Biochemist: The target is the RGS domain of Xenopus laevis Regulator of G-protein signaling 1: SLEKLLVSEEGQAVFRAFLKSEFSEENIEFWLACEDYKATNDSEELRCKANVIYQEFIQPNANKQINIDFSTRNSVTKDLLEPTKATFNGAQKMIFILMERDSYPRFLKSEIFFRLA

The starting nanobody, numbered sequentially, is: EVQLVESGGGVVQPGRSLRLSCAASGFKVMFATMHWVRQAPGKGLEWIGNIEILGITDYNPSLKSLVTISRDDSTNTLYLQMNSLRAEDTAIYYCARESLIRLGGGPRFDSWGKGTLVTVSS

Backbone model:
């Protein structure tokens, strides 16, 4: 499963390499950034990381803009005023489902998947 | 603990070839994008090239005809083959692992070796 794949650093690395070959590595990069964000305990650091994630993946014209709906983007934007560990949970879940339904089935048929064996 | 140890440097005559090695521990090179970078005396860092997980290589255009990057997954070792060495190739040569997670333009490489010195002189 995609959940199991993303537990290990090796699984993360090979899945990122696959997504890069499809020009969609922003999805796994965002997902991983959210995992790092949720592990952050210092409130000042949390706020800084939240702004970086927003600028990199969410804002209009972001270099690595992820494909999330307007409602989710609005919710994240409003939460940036006082970010919590839950700020990106909705967006992260949406991107996980996107990868699970779209990219992951193709990954299982890919050359890089066979190298994992 | 992640470690990268370069070797194979030394004094070599112009026109000769040299192969550098980078022994990795704490991770498997087959699951990383690995790079070679060099620094000539008094100069900044110069990117040489990389090898991606699937084995696809990419090179600095100015060095492309002179270098080859390979790896041996069974010995967990990265290689840099350099041909037709010239005095301007004198540098400390480093191997580096590409960062998996980068936020806001964070460091491109998360691990470096100590480097191996190559001196090209007659």
């Amino acid at each position: 499963s995609l959940e199991k794949l993303l537990v290990s650093e090796e699984g993360q690395a090979v899945f990122r390499a696959f997504l890069k070959s499809e020009f969609s590595e922003e999805n796994i990069e965002f997902w991983l950034a959210c995992e790092d964000y949720k592990a952050t305990n210092d409130s000042e650091e949390l706020r800084c990381k939240a702004n970086v994630i927003y600028q990199e993946f969410i804002q209009p014209n972001a270099n690595k803009q992820i494909n999330i709906d307007f409602s989710t983007r609005n919710s994240v934007t409003k939460d940036l005023l006082e970010p919590t560990k839950a700020t990106f949970n909705g967006a992260q879940k949406m991107i996980f489902i996107l990868m699970e339904r779209d990219s992951y089935p193709r990954f299982l048929k890919s050359e890089i998947f066979f190298r994992l064996a | 603990e992640v470690q990268l140890v370069e070797s194979g440097g030394g004094v070599v005559q112009p026109g000769r070839s040299l192969r550098l090695s980078c022994a990795a521990s704490g991770f498997k090179v087959m699951f990383a994008t690995m790079h070679w970078v060099r620094q000539a005396p008094g100069k900044g860092l110069e990117w040489i090239g990389n090898i991606e997980i699937l084995g696809i290589t990419d090179y600095n255009p100015s060095l492309k005809s002179l270098v080859t990057i390979s790896r041996d997954d069974s010995t967990n070792t990265l290689y840099l083959q350099m041909n037709s060495l010239r005095a301007e190739d004198t540098a400390i040569y480093y191997c580096a692992r590409e960062s998996l997670i980068r936020l806001g333009g964070g460091p491109r490489f998360d691990s470096w070796g100590k480097g191996t010195l190559v001196t090209v002189s007659s």

All structures and binding outcomes here are computed, not measured.

The first design changes binder Met30 to Ser and Ile53 to Val. Met30 grazes target Arg115; Ile53 rests on target Ala13, Val14 and Ala17, with a backbone hydrogen bond to Arg115. Should I prioritize it?

Structural biologist: No particular reason; predicted binding is about unchanged. Ser30 has no stable contact, and Val53 keeps only target Ala17. Gains elsewhere, including a salt bridge from binder Arg97 to target Glu9, may compensate. The starting sequence remains the parent, our running best.

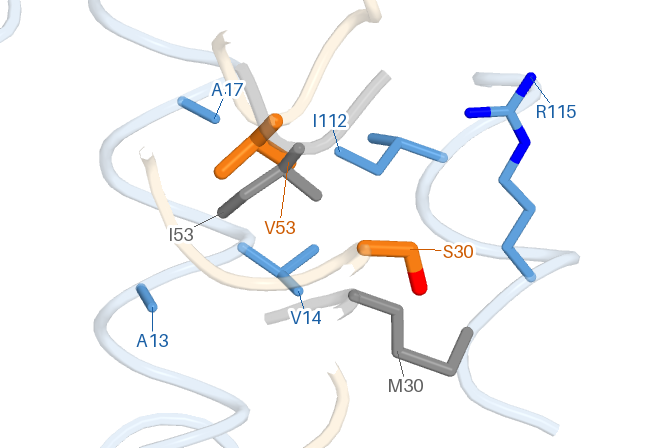
Binder Ile53 to Val and Met30 to Ser (old gray, new orange), with target Ala13, Val14, Ala17 and Arg115 (blue). The close-ups each come from a single predicted structure, whose polar contacts are dashed; a bond that most other predictions lack is treated as absent in the text.

Biochemist: Binder Glu52 forms a salt bridge with target Lys20. Say whether Glu52 to Asp, with Ile53 to Val, raises binding.

Structural biologist: It doesn't; modelled binding is flat, so the parent stays. The shorter Asp52 loses the bridge, which appears dispensable here.

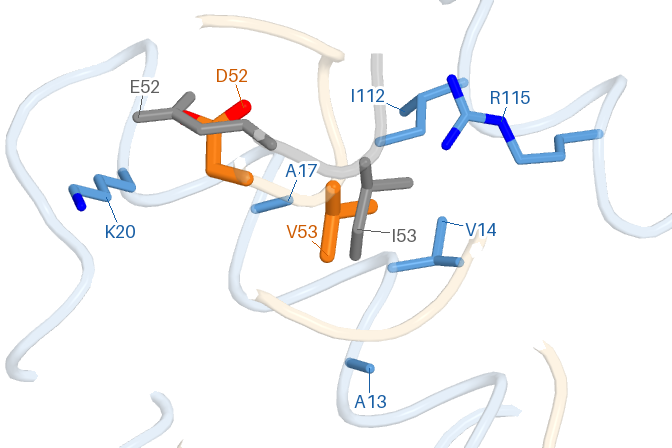
Binder Ile53 to Val and Glu52 to Asp, with target Ala17, Lys20 and Arg115.

Biochemist: Binder Leu54 touches target Ile112, and binder Leu100 touches target Ala13 and Arg16. Verdict on Glu52 to Asp, Leu54 to Gln and Leu100 to Tyr?

Structural biologist: Predicted to be strongly detrimental, with no reliable binding arrangement. Asp52 is tolerated in the previous design, so polar Gln54 or bulky Tyr100 is the likelier cause.

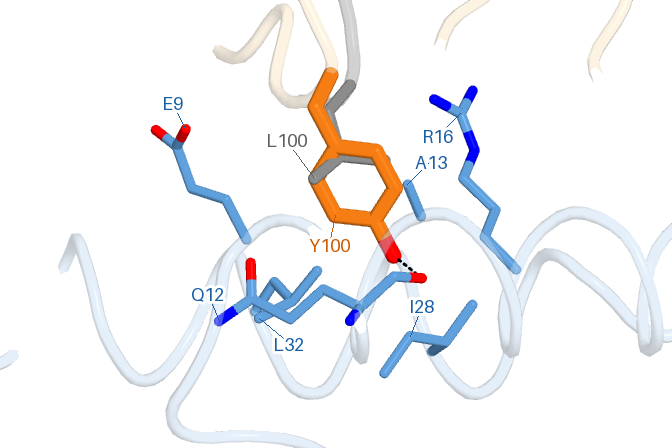
Binder Leu100 to Tyr, with target Glu9, Ala13 and Arg16.

Biochemist: Binder Thr33 has no lasting target contact. Tell me what Thr33 to Ile, Met30 to Ile and Ile53 to Val do to affinity.

Structural biologist: They leave computed affinity about the same, and the parent stands. Ile30 finds no partner, Ile33 only brushes target Arg16, and Val53 retains target Ala17 and Arg115. The new isoleucines apparently add little packing.

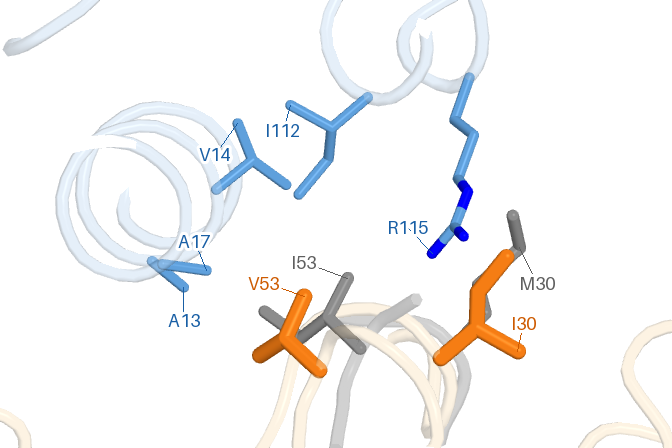
Binder Ile53 to Val and Met30 to Ile, with target Ala13, Ala17 and Arg115.

Biochemist: Binder Phe31 lies against target Glu10, Val14 and Leu116. How would you describe the impact of Phe31 to Asp with Leu100 to Glu?

Structural biologist: Very negative, most likely; no credible complex is predicted. Both replacements put charge where hydrophobic side chains sit, and target Glu10 could repel Asp31.

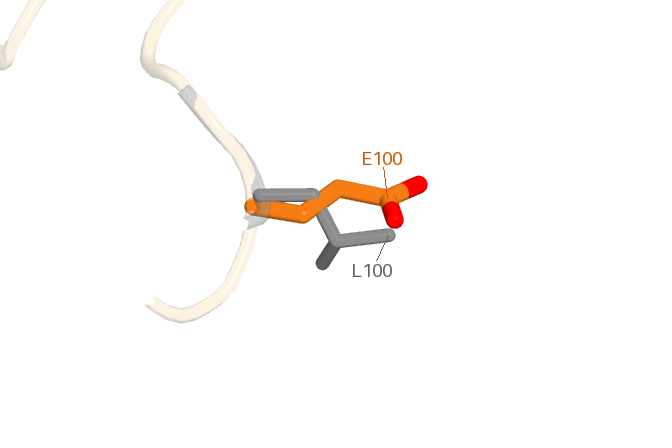
Binder Leu100 to Glu, with the parent overlaid on the new pose and no target residue near enough to draw.

Biochemist: Is binding gained or reduced with binder Ile53 to Glu and Leu54 to Glu, at the patch around target Val14 and Ile112?

Structural biologist: Sharply reduced, by prediction, and the binder's placement becomes uncertain. Burying carboxylates against that nonpolar patch is probably costly.

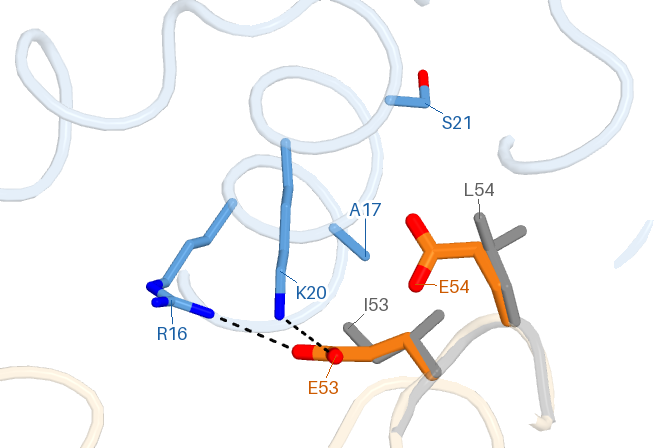
Binder Ile53 to Glu and Leu54 to Glu, with the parent overlaid on the new pose near target Arg16 and Lys20.

Biochemist: Should I prioritize binder Met30 to Gln, Ile53 to Trp and Leu100 to Ile? The last two positions both touch target Ala13.

Structural biologist: No, deprioritize them; expected binding falls steeply. No dependable pose emerges. Tryptophan may be too large for the site, though its effect isn't isolated.

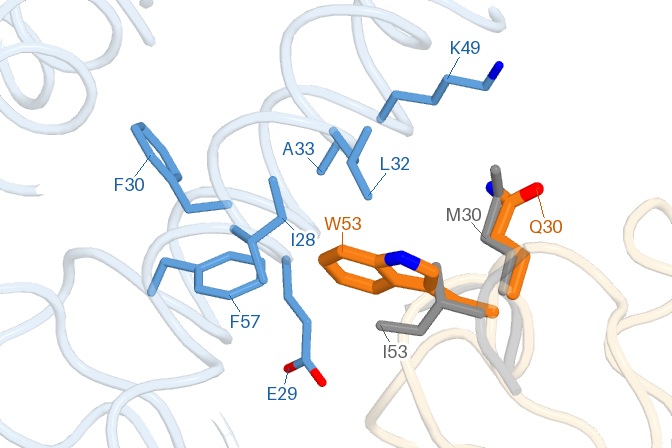
Binder Ile53 to Trp and Met30 to Gln, with the parent overlaid on the new pose near target Glu29, Leu32 and Phe57.

Biochemist: Say whether binder Phe31 to Tyr, beside target Glu10, Val14 and Leu116, raises binding.

Structural biologist: It does, slightly, in the prediction, and this becomes the parent. The ring still meets target Glu10 and Val14, while a new hydrogen bond reaches the Leu116 backbone. The hydroxyl probably adds an anchor while preserving aromatic packing.

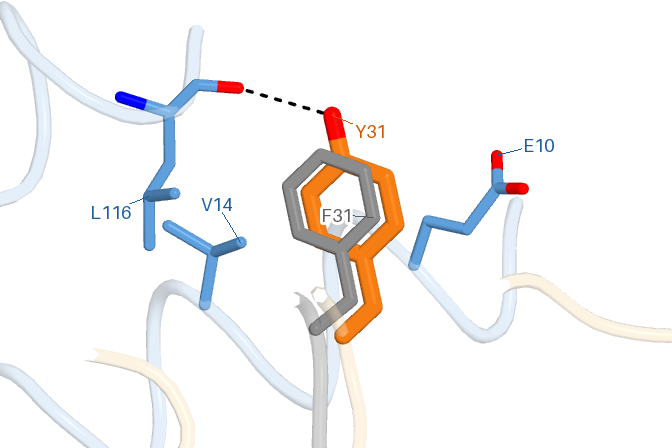
Binder Phe31 to Tyr, with target Glu10, Val14 and Leu116.

Biochemist: Verdict on binder Thr33 to Glu, Leu54 to Val and Gly104 to Lys? Thr33 is unengaged, Leu54 now contacts target Ile112, Arg115 and Leu116, and Gly104 skims target Val52 and Glu56.

Structural biologist: Beneficial, as modelled; all three carry forward. Glu33 bridges to target Arg16 and Lys20, Val54 keeps target Ile112 and a backbone hydrogen bond to Arg115, and Lys104 leans on target Glu56. Matching charges plausibly helps, but no replacement earns sole credit.

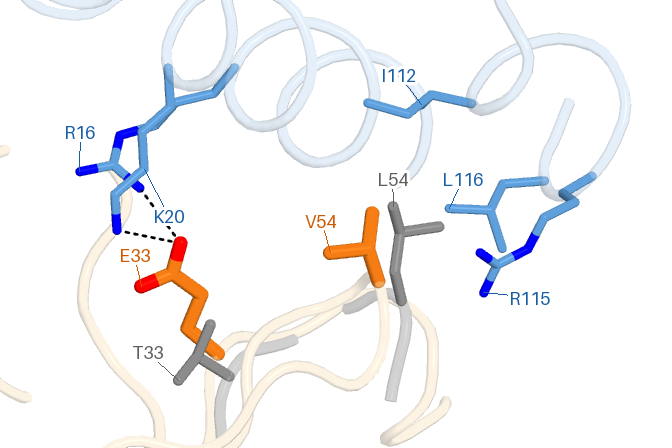
Binder Leu54 to Val and Thr33 to Glu, with target Arg16, Lys20 and Ile112.

Biochemist: Tell me what binder Lys28 to Arg, Ile53 to Leu and Gly106 to Lys do to affinity. Lys28 scarcely reaches target Glu10, Ile53 sits on target Ala13 and Ala17, and Gly106 has no steady partner.

Structural biologist: They raise predicted affinity, giving a new parent. Arg28 pairs with target Glu10, and Lys106 with target Asp36, despite the target's nearby Lys49. Leu53 covers target Ala13, Val14 and Leu116. Either the salt bridges or leucine's different branching could be responsible.

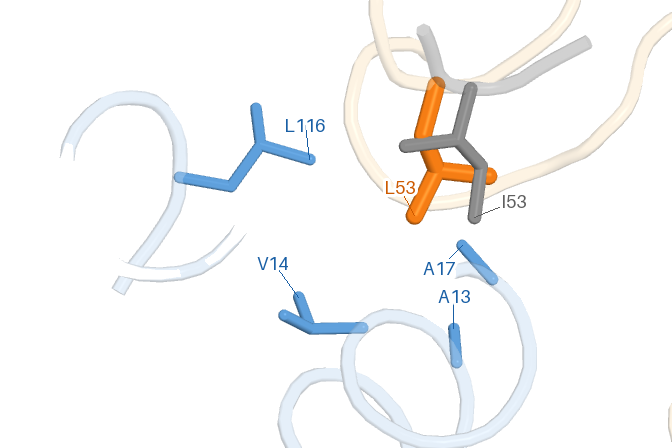
Binder Ile53 to Leu, with target Ala13, Val14, Ala17 and Leu116.

Biochemist: Binder Leu53 and Val54 both now touch target Leu116. How would you describe the impact of Leu53 to Val with Val54 to Leu?

Structural biologist: Negative, the prediction suggests. Val53 reaches only target Ala17, Leu54 shifts to target Ile112, and binder Tyr31 loses its hydrogen bond. Composition is unchanged, so where the longer side chain sits seems to matter.

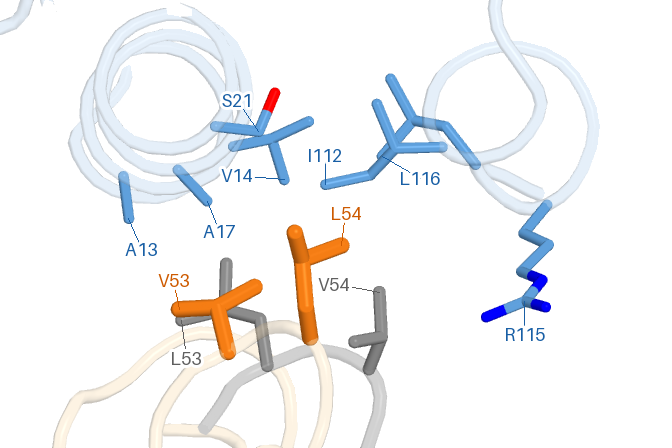
Binder Leu53 to Val and Val54 to Leu, with target Val14, Ala17, Ile112 and Leu116.

Biochemist: Is binding gained or reduced with binder Tyr31 to Leu, Glu52 to Asp and Lys104 to Gly? Their respective target partners include Leu116, Lys20 and Glu56.

Structural biologist: Reduced, as computed. Leu31 loses target Val14 and the hydrogen bond to Leu116, while Asp52 and Gly104 hardly reach their partners. Any of these losses could contribute.

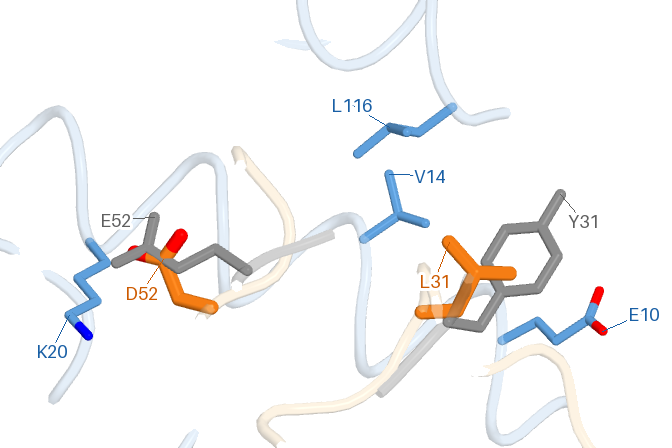
Binder Tyr31 to Leu and Glu52 to Asp, with target Val14, Lys20 and Leu116.

Biochemist: Should I prioritize binder Tyr31 to Leu and Lys104 to Gly with Val54 to Leu instead? Val54 has a backbone hydrogen bond to target Arg115.

Structural biologist: No; predicted binding falls. Leu54 touches target Leu116 but lacks that bond, and binder Glu33 loses its bridge to target Lys20. Leu31 and Gly104 shed the same contacts as before, casting suspicion on that pair without separating them.

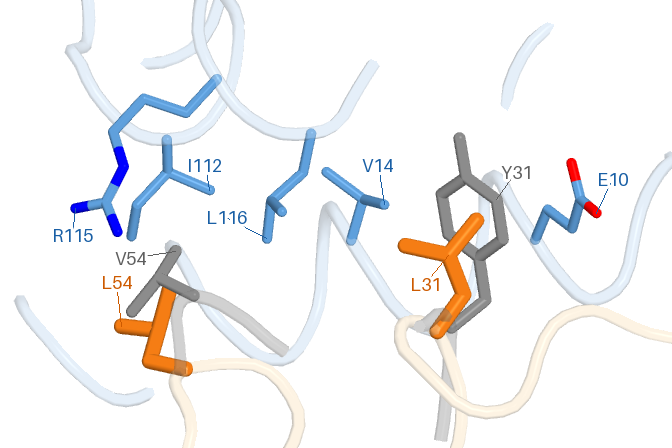
Binder Tyr31 to Leu and Val54 to Leu, with target Val14, Arg115 and Leu116.

Biochemist: Binder Met30 now grazes target Leu116, and binder Ile56 makes no stable contact. Say whether Met30 to Arg with Ile56 to Thr raises binding.

Structural biologist: It does, slightly, in the model, and both join the parent. Arg30 hydrogen-bonds to the target's Arg115 backbone and lies along Leu116. Thr56 stays unengaged, so arginine's long reach and polar tip are the likelier explanation.

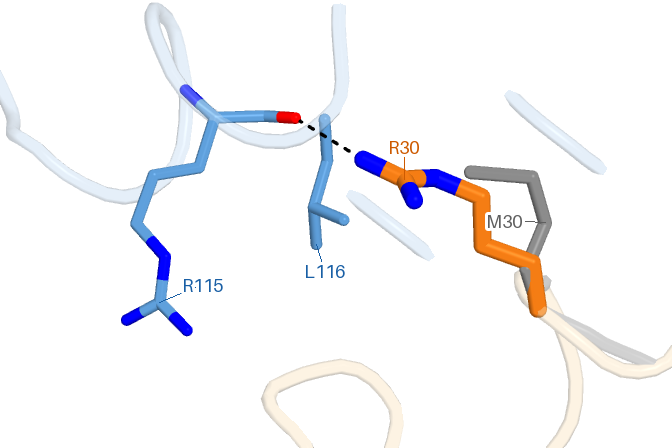
Binder Met30 to Arg, with target Arg115 and Leu116.

Biochemist: Binder Lys106 bridges to target Asp36, close to target Lys49. Verdict on Lys106 to His?

Structural biologist: Neutral, by prediction, so the parent keeps lysine. His106 only brushes Asp36. Less repulsion from Lys49, or a new bridge from binder Arg102 to target Glu29, may offset the loss.

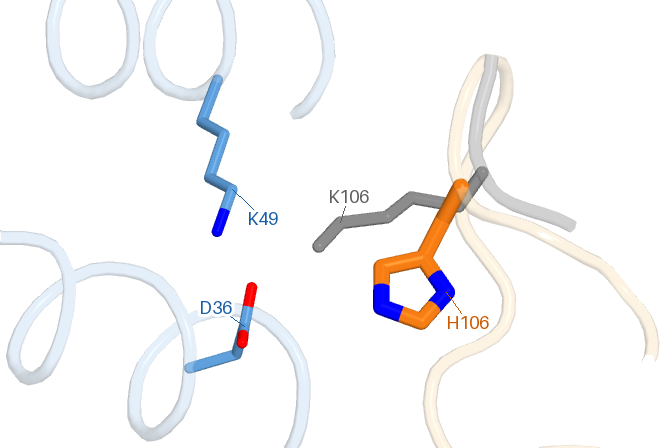
Binder Lys106 to His, with target Asp36 and Lys49.

Biochemist: Tell me what binder Lys104 to Gly and Lys106 to Glu do to affinity. Those lysines engage target Glu56 and Asp36.

Structural biologist: They lower expected affinity. Gly104 loses the packing and backbone hydrogen bond with target Glu56, and Glu106 finds no partner. Since histidine is tolerated at 106, losing Lys104 or bringing an acid toward Asp36 probably matters more than the missing bridge.

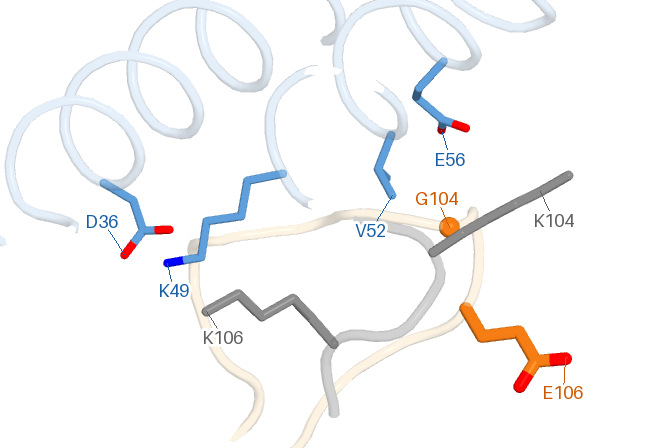
Binder Lys104 to Gly and Lys106 to Glu, with target Asp36, Lys49, Val52 and Glu56.

Biochemist: Which design is best overall?

Structural biologist: The current parent, predicted to bind far better than the start. It carries Arg28, Arg30, Tyr31, Glu33, Leu53, Val54, Thr56, Lys104 and Lys106: EVQLVESGGGVVQPGRSLRLSCAASGFRVRYAEMHWVRQAPGKGLEWIGNIELVGTTDYNPSLKSLVTISRDDSTNTLYLQMNSLRAEDTAIYYCARESLIRLKGKPRFDSWGKGTLVTVSS

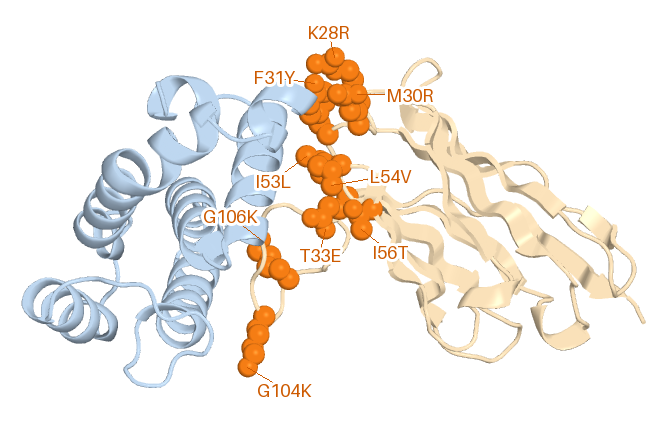
The final complex, with the target pale blue, the binder pale orange and the changed side chains as orange spheres.

Biochemist: What does this target want from a binder?

Structural biologist: The predictions favor hydrophobic packing bordered by matching charges. Target Ala13, Val14 and Leu116 suit an aromatic ring at binder position 31, preferably tyrosine, and a medium aliphatic side chain such as leucine at 53. Binder Val54 and Arg30 add hydrogen bonds to target Arg115. In CDR3, nonpolar Leu100, Ile101 and Leu103 cover target Ala13, Leu32, Ala33, Val52 and Ile53.

Around these, the favored designs offer acids at binder 33 and 52 to the target's Arg16 and Lys20 patch, and bases at binder 28, 104 and 106 to target Glu10, Glu56 and Asp36, although the bridges from 52 and 106 look dispensable.

The predictions discourage acids at binder 31, 53, 54 and 100, bulky aromatics at 53 and 100, and giving up Tyr31 or Lys104. Those warnings come from combined replacements, so each is an inference.